Interviewer: What is the target?

Designer: It is a bacterial addiction module antidote protein of the HigA family, possibly a single domain of it.

Interviewer: And the site?

Designer: A largely helical surface, with exposed phenylalanines and leucine bordered by charged side chains and loops. All structures and outcomes here are computed predictions, assessed at the binding interface, and none is measured.

Interviewer: The target sequence is: MKILTKDKEFYKAPPIYELKRPPIHPGEILLEEFLKPLNISQTELAKDLGVSFRTINEIVNQRRRISPEMAIRLAQRFGTTPEFWLNGQNRYDLWKAYKKLKKTF

The starting design, an 82-residue minibinder, is: MSLEEKAEKNGEKTAKEILKRYGFDRMKHIFELVKDDPEMLKNFAQWMKMYLRFIKKNPELKDFEEEAKKLIEKLKEEIKKQ

The predicted pose of the binder on its target:
Amino acid sequence: MKILTKDKEFYKAPPIYELKRPPIHPGEILLEEFLKPLNISQTELAKDLGVSFRTINEIVNQRRRISPEMAIRLAQRFGTTPEFWLNGQNRYDLWKAYKKLKKTF
Amino acid sequence: MSLEEKAEKNGEKTAKEILKRYGFDRMKHIFELVKDDPEMLKNFAQWMKMYLRFIKKNPELKDFEEEAKKLIEKLKEEIKKQ
Repeated sequence: MKILTKDKEFYKAPPIYELKRPPIHPGEILLEEFLKPLNISQTELAKDLGVSFRTINEIVNQRRRISPEMAIRLAQRFGTTPEFWLNGQNRYDLWKAYKKLKKTF
Repeated sequence: MSLEEKAEKNGEKTAKEILKRYGFDRMKHIFELVKDDPEMLKNFAQWMKMYLRFIKKNPELKDFEEEAKKLIEKLKEEIKKQ
């Protein structure tokens, strides 16, 4: 009996290259939907989370990925799920990789 | 108080602040940013279920309960379309 795993690996069909628009970067959501509206500085957030200013600054400027640990810290600080941050980062990274590797996407 | 309970209270406090200042306007904007991405819609729906739990725990937020339920139902419908 032979099981074809190749098609099973793509069951969910990774429609990332079929998105109508680029996925939003979670650092942009952090800045535009939380920090600015709540009048929270990056320095203040860093203090609240127990991380460096550089960590927060690099995330909002899309130079540092949101790790699982950071996703948990953000979720707890802002009342989101951790998956919102982490999966948002993964979706953006995947889109960016597809764009770079395959211009035909 | 446990670390988990502290984290729950911090998140609840922030959710309360967002709802009191903006109602659901920030959440609706996020919905527009993620609505075409099925995985993000599922994550957002999980998050909005947390908001509904926070709303139910806090009498001062009860006026937001109906809108939270409507947003969650809209998210379920959008997920089915994907």

Each candidate is compared with the parent sequence, the best design so far. Tell me whether E17→R in the binder affects binding.

Designer: It doesn't appear to in the predictions. E17, in the binder's first helix, rests against target L38. Arginine keeps that contact and adds a hydrogen bond to the L38 backbone, but binder R21 loses its bond to the backbone of target P37. The gain and loss may cancel, and the parent sequence stays.

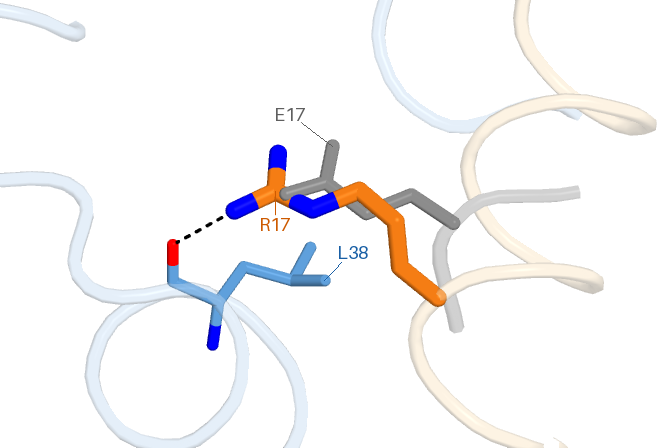
E17→R beside target L38, with the old side chain gray, the new one orange and target residues blue. The close-ups each come from a single predicted structure, whose polar contacts are dashed; the text goes by what most predictions agree on, which may be fewer bonds.

Interviewer: Is the binder improved by R21→K?

Designer: It appears not; predicted binding is about the same. Lysine, one turn further along that helix, only grazes target P37 where arginine bonded to its backbone. Binder N43 also stops leaning on target N87. Neither contact seems essential, though the substitution is not kept.

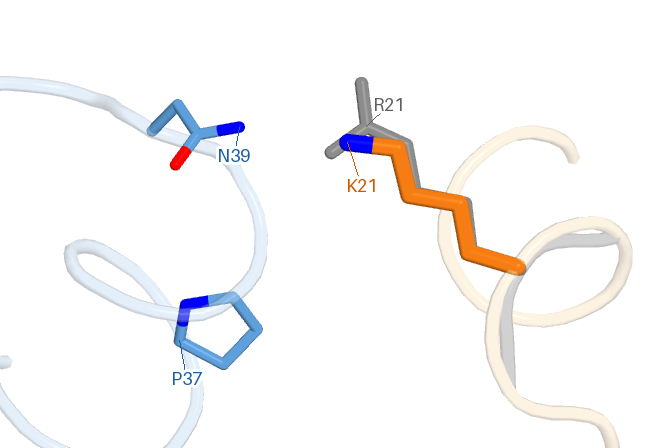
R21→K near target P37 and N39, with the old binder laid onto the new pose.

Interviewer: Is the R21→N version a better binder than the parent sequence?

Designer: No, they're predicted to be on par. The short asparagine makes no lasting contact with the target. Binder N43 again stops leaning on target N87, binder W47 loses its bond to the target G79 backbone, and binder K35 approaches the similarly positive target R21. The contacts don't explain why this costs so little. Arginine stays.

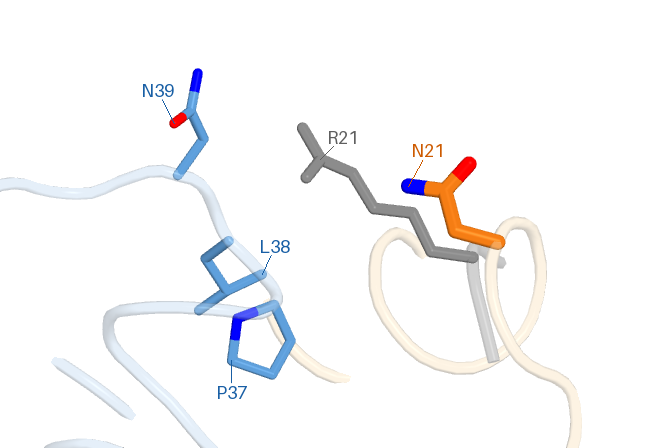
R21→N near target P37, L38 and N39.

Interviewer: Give a verdict on H29→R: tighter, looser or the same?

Designer: About the same, as modelled. H29, in the binder's second helix, lies against target E33 and hydrogen-bonds to it. Arginine makes a salt bridge there instead. Binder R26 already pairs with that glutamate, so more positive charge may add little. Histidine stays.

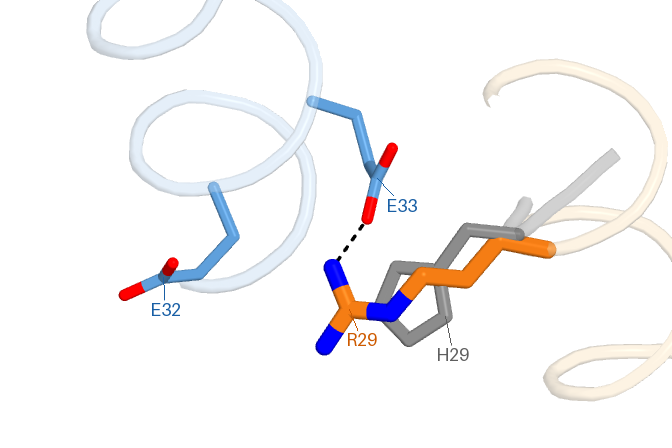
H29→R with target E32 and E33.

Interviewer: Does E17→K affect binding?

Designer: It isn't predicted to. Lysine lies against target L38 just as glutamate does. With either charge tolerated, the contact probably comes from the side chain's hydrocarbon stem. The parent sequence is unchanged.

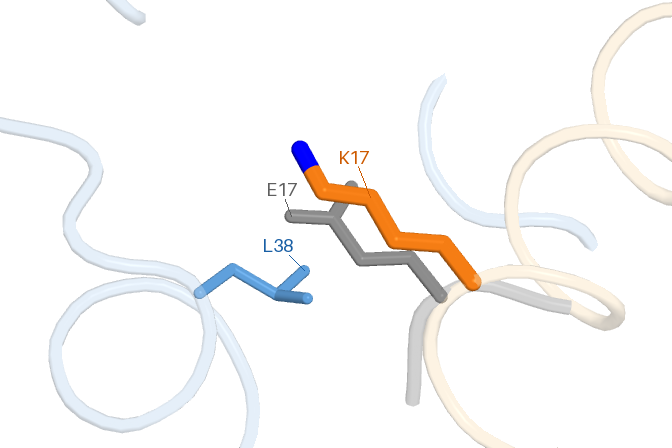
E17→K beside target L38.

Interviewer: Does E32→Q improve the binder?

Designer: Apparently not; computed binding hardly moves. Binder E32, in the second helix, hydrogen-bonds to target R21 through its own backbone. Glutamine does likewise, so removing the charge leaves the link intact. Glutamate stays.

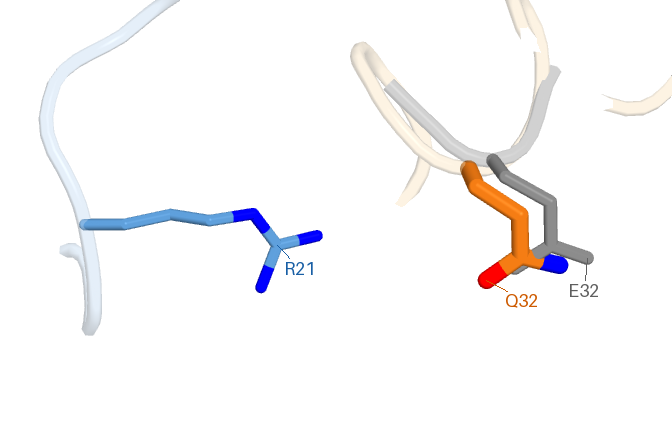
Binder E32→Q beside target R21.

Interviewer: Does the E32→D version bind better than the parent sequence?

Designer: No, the predictions put them level. The backbone bond to target R21 survives again, suggesting that this side chain matters little. Binder K35 moves near that same positive arginine, and binder W47 loses its bond to target G79, without evident cost. The substitution is dropped.

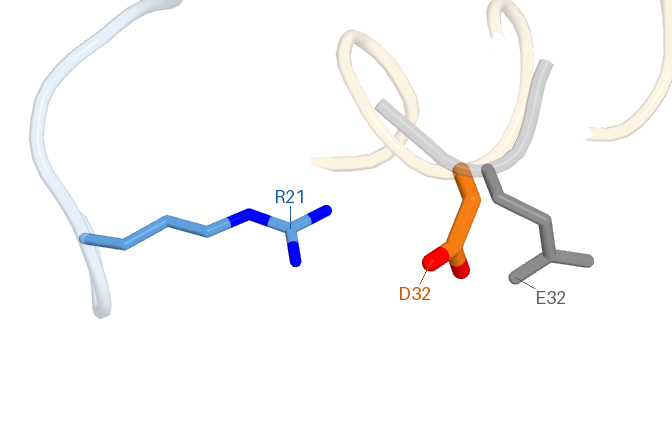
Binder E32→D beside target R21.

Interviewer: Your verdict on Y51→I?

Designer: Much the same predicted binding. Position 51 is in the binder's third helix, and neither tyrosine nor isoleucine holds a consistent target contact in this design. Exchanging one largely hydrophobic residue for another seems harmless here, and tyrosine stays.

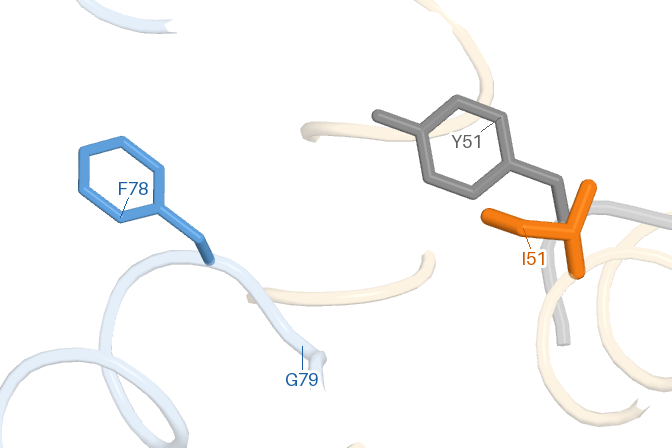
Y51→I near target F78 and G79.

Interviewer: Tell me whether M50→K changes how the binder binds.

Designer: It seems to: predicted binding improves. Methionine, in the third helix, simply rests on target T80, whereas lysine hydrogen-bonds to that residue's backbone. Loops often leave carbonyl oxygens exposed, and a long side chain ending in an amine is well suited to reach one. That plausibly explains the gain. This candidate becomes the parent sequence.

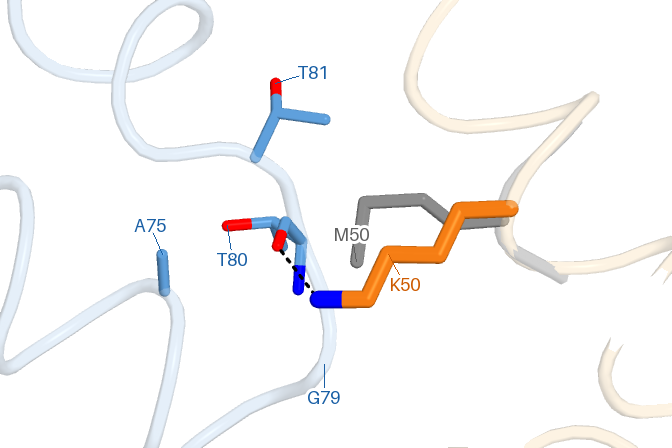
M50→K with target A75, G79, T80 and T81.

Interviewer: Is that binder improved by Y51→K?

Designer: It appears not; predicted binding worsens. In the new parent sequence, Y51 brushes target G79. Lysine loses even that, although a backbone hydrogen bond appears between binder G11 and target R77. Such small changes hardly explain the drop. Since isoleucine was tolerated earlier, the position may prefer hydrophobic character to positive charge. Tyrosine stays.

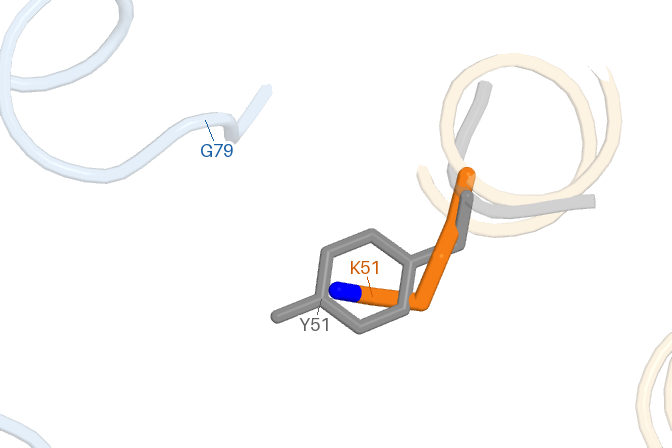
Y51→K near target G79.

Interviewer: Is the I30→F version better than the parent sequence?

Designer: No, it's predicted to be a poorer binder. I30, in the second helix, fits against target E33 and F84. Phenylalanine keeps F84 but trades E33 for target I29. Binder L3 gains contact with target Q76, while binder T14, I18 and H29 lose their packing against target F78, F34 and E33, respectively. The larger ring probably pushes neighbouring residues out of position, and it is not kept.

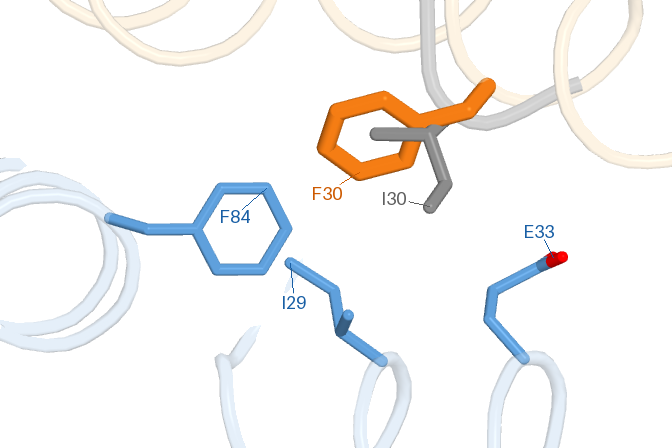
I30→F with target I29, E33 and F84.

Interviewer: Tighter, looser or the same with G11→Y?

Designer: Much looser, by prediction. G11 sits in the first helix, close enough for its backbone to hydrogen-bond to the backbone of target Q76. Tyrosine loses that bond and lies against target G79 instead. Glycine's lack of a side chain likely permits a close approach that the ring obstructs. Glycine stays.

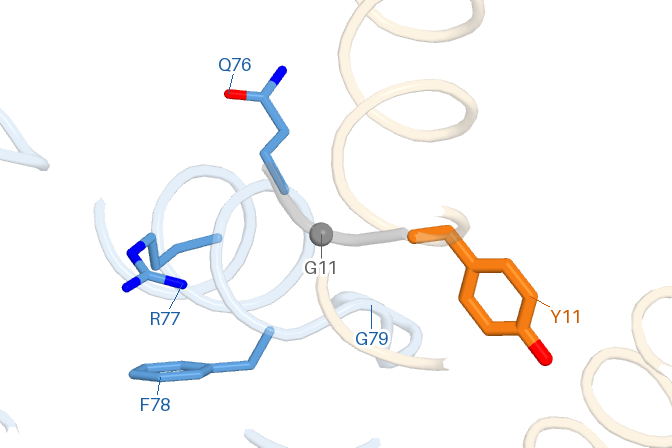
G11→Y with target Q76, R77, F78 and G79.

Interviewer: Does T14→I have any effect on binding?

Designer: It seems to: modelled binding weakens. T14, in the first helix, hydrogen-bonds to both the backbone and side chain of target R77 and nestles against target F78. Isoleucine retains F78 and reaches target L38, but has no hydroxyl for those bonds. Binder M40 also loses contact with target N87. The extra hydrophobic contact apparently cannot replace the polar ones, so threonine stays.

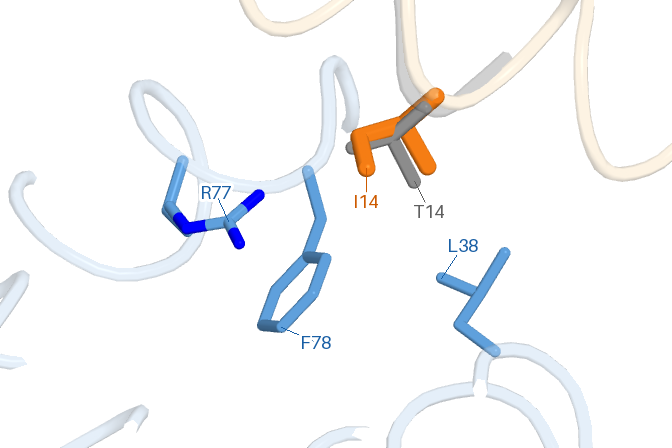
T14→I with target L38, R77 and F78.

Interviewer: Is the binder any better for I18→L?

Designer: It appears not; the prediction is essentially unchanged. Both isomers reach from the first helix to target F34 and L38, although with leucine, binder M40 slips off target N87. This hydrophobic patch seems to accept either branching pattern. The parent sequence keeps isoleucine.

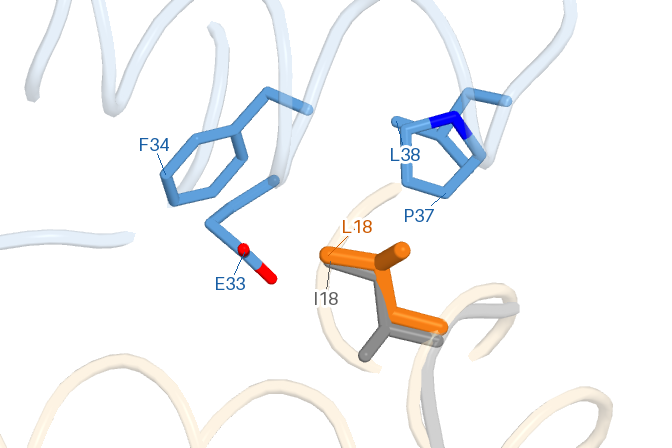
I18→L with target E33, F34, P37 and L38.

Interviewer: Does the T14→E version outdo the parent sequence?

Designer: No, it's predicted to be a far poorer binder. Glutamate touches target R77 but forms no salt bridge, and it gives up threonine's hydrogen bonds and contact with target F78. Further along the helix, binder E17, I18 and R21 lose their contacts with target L38, F34 and P37. Together with the isoleucine result, this suggests a tight spot suited to a small polar residue. Threonine stays.

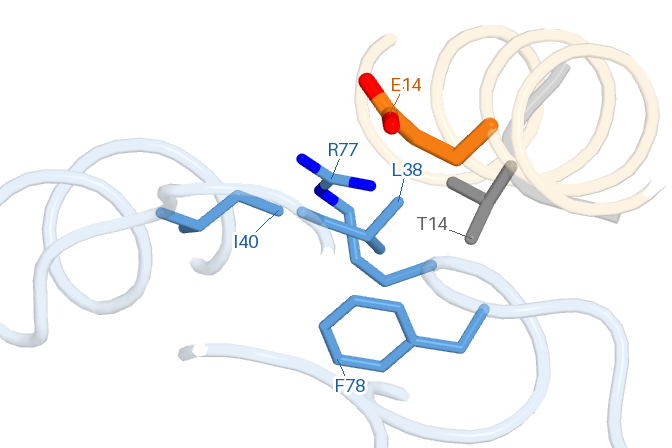
T14→E with target L38, I40, R77 and F78.

Interviewer: What is the verdict on W47→V?

Designer: Much tighter, in the predictions. Tryptophan, in the third helix, covers target F34, T80 and F84 and bonds to the target G79 backbone. Valine keeps only T80 and F84, and binder N43 stops leaning on target N87. However, binder Y51 now hydrogen-bonds to the target F78 backbone and settles against G79, while binder R26 gains contact with target P37. Removing bulk probably lets the binder sit closer. This candidate becomes the parent sequence.

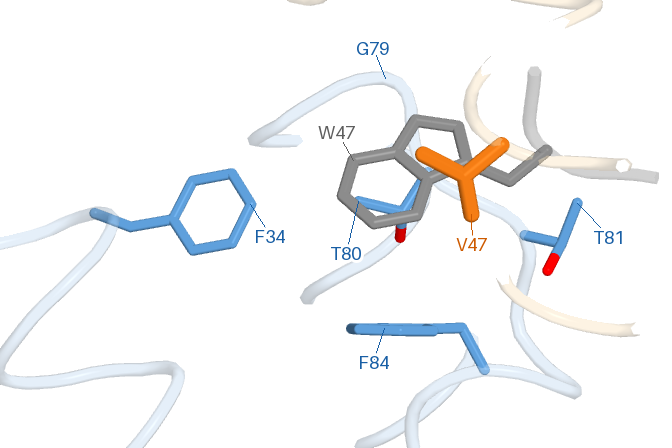
W47→V with target F34, G79, T80, T81 and F84.

Interviewer: Tell me whether E17→A affects binding.

Designer: It doesn't appear to, as computed. Alanine only skims target L38, where glutamate rested against it. With arginine and lysine also neutral earlier, this contact seems to contribute little. Glutamate stays.

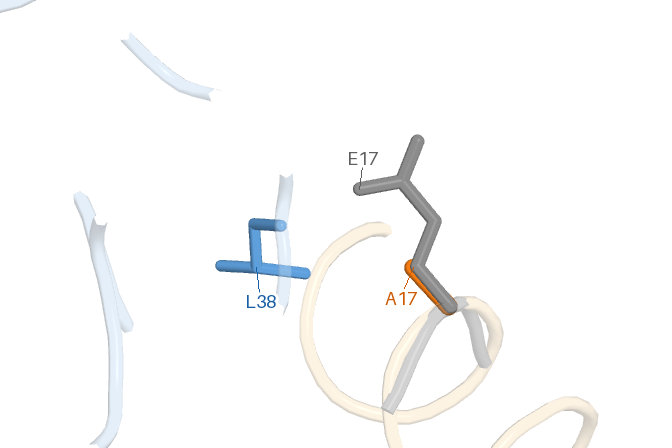
E17→A beside target L38.

Interviewer: Is the binder improved by V47→L?

Designer: It appears not; predicted binding worsens greatly. Leucine touches target T80 and F84 as valine does, and binder N43 leans on target N87 again. But binder F44 loses target F84, and binder Y51 loses both its bond to target F78 and its contact with G79. Like tryptophan, leucine extends further than valine and may hold the third helix away from the target. Valine stays.

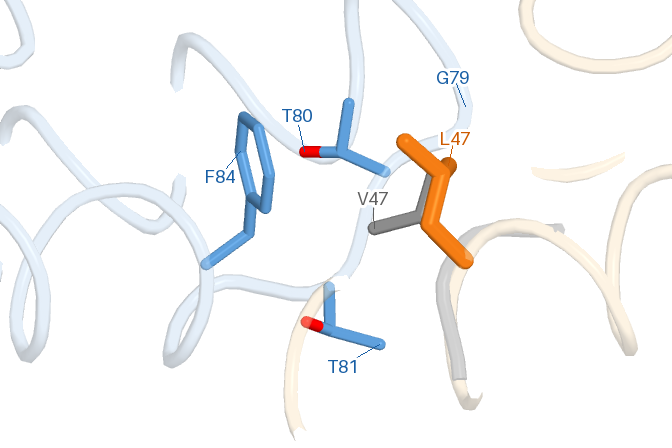
V47→L with target G79, T80, T81 and F84.

Interviewer: Which design is best overall?

Designer: The one carrying M50→K and W47→V. It is predicted to bind far better than the starting design, with a confidently modelled interface. Its sequence is: MSLEEKAEKNGEKTAKEILKRYGFDRMKHIFELVKDDPEMLKNFAQVMKKYLRFIKKNPELKDFEEEAKKLIEKLKEEIKKQ

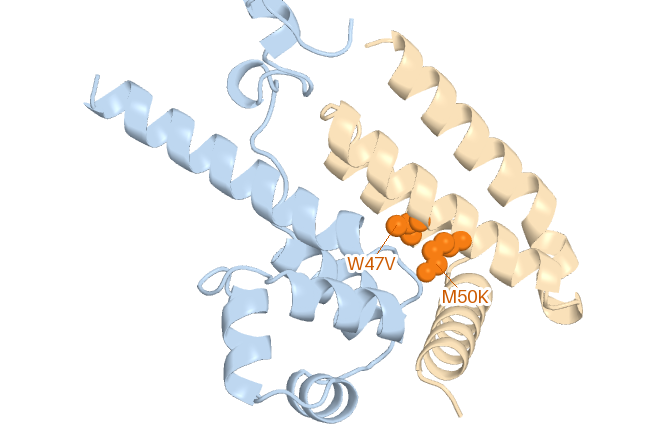
The whole final complex, with the target pale blue, the binder pale orange and the side chains that differ from the start as orange spheres.

Interviewer: What does this target want from a binder?

Designer: The predictions favor a close hydrophobic fit over target F34, L38, F78 and F84. That means isoleucine or leucine at binder position 18, isoleucine over phenylalanine at 30, and compact valine at 47, with binder M40 and F44 also meeting target F84.

Around that patch, they favor hydrogen bonds to the target's backbone: lysine at binder position 50 reaches T80, and tyrosine at 51 reaches F78. They also favor glycine at binder position 11 and threonine at 14, although threonine's bonds to target R77 are absent from the final model, so its small size may matter too.

At the rim, binder R26, D36 and D37 form salt bridges with target E33, R21 and R91, respectively, but no candidate tests their importance. Binder positions 17, 21, 29 and 32 tolerate the substitutions tried without predicted gain. The things to avoid, by these predictions, are extra bulk at binder positions 11, 30 and 47, isoleucine or glutamate at 14, and lysine at 51.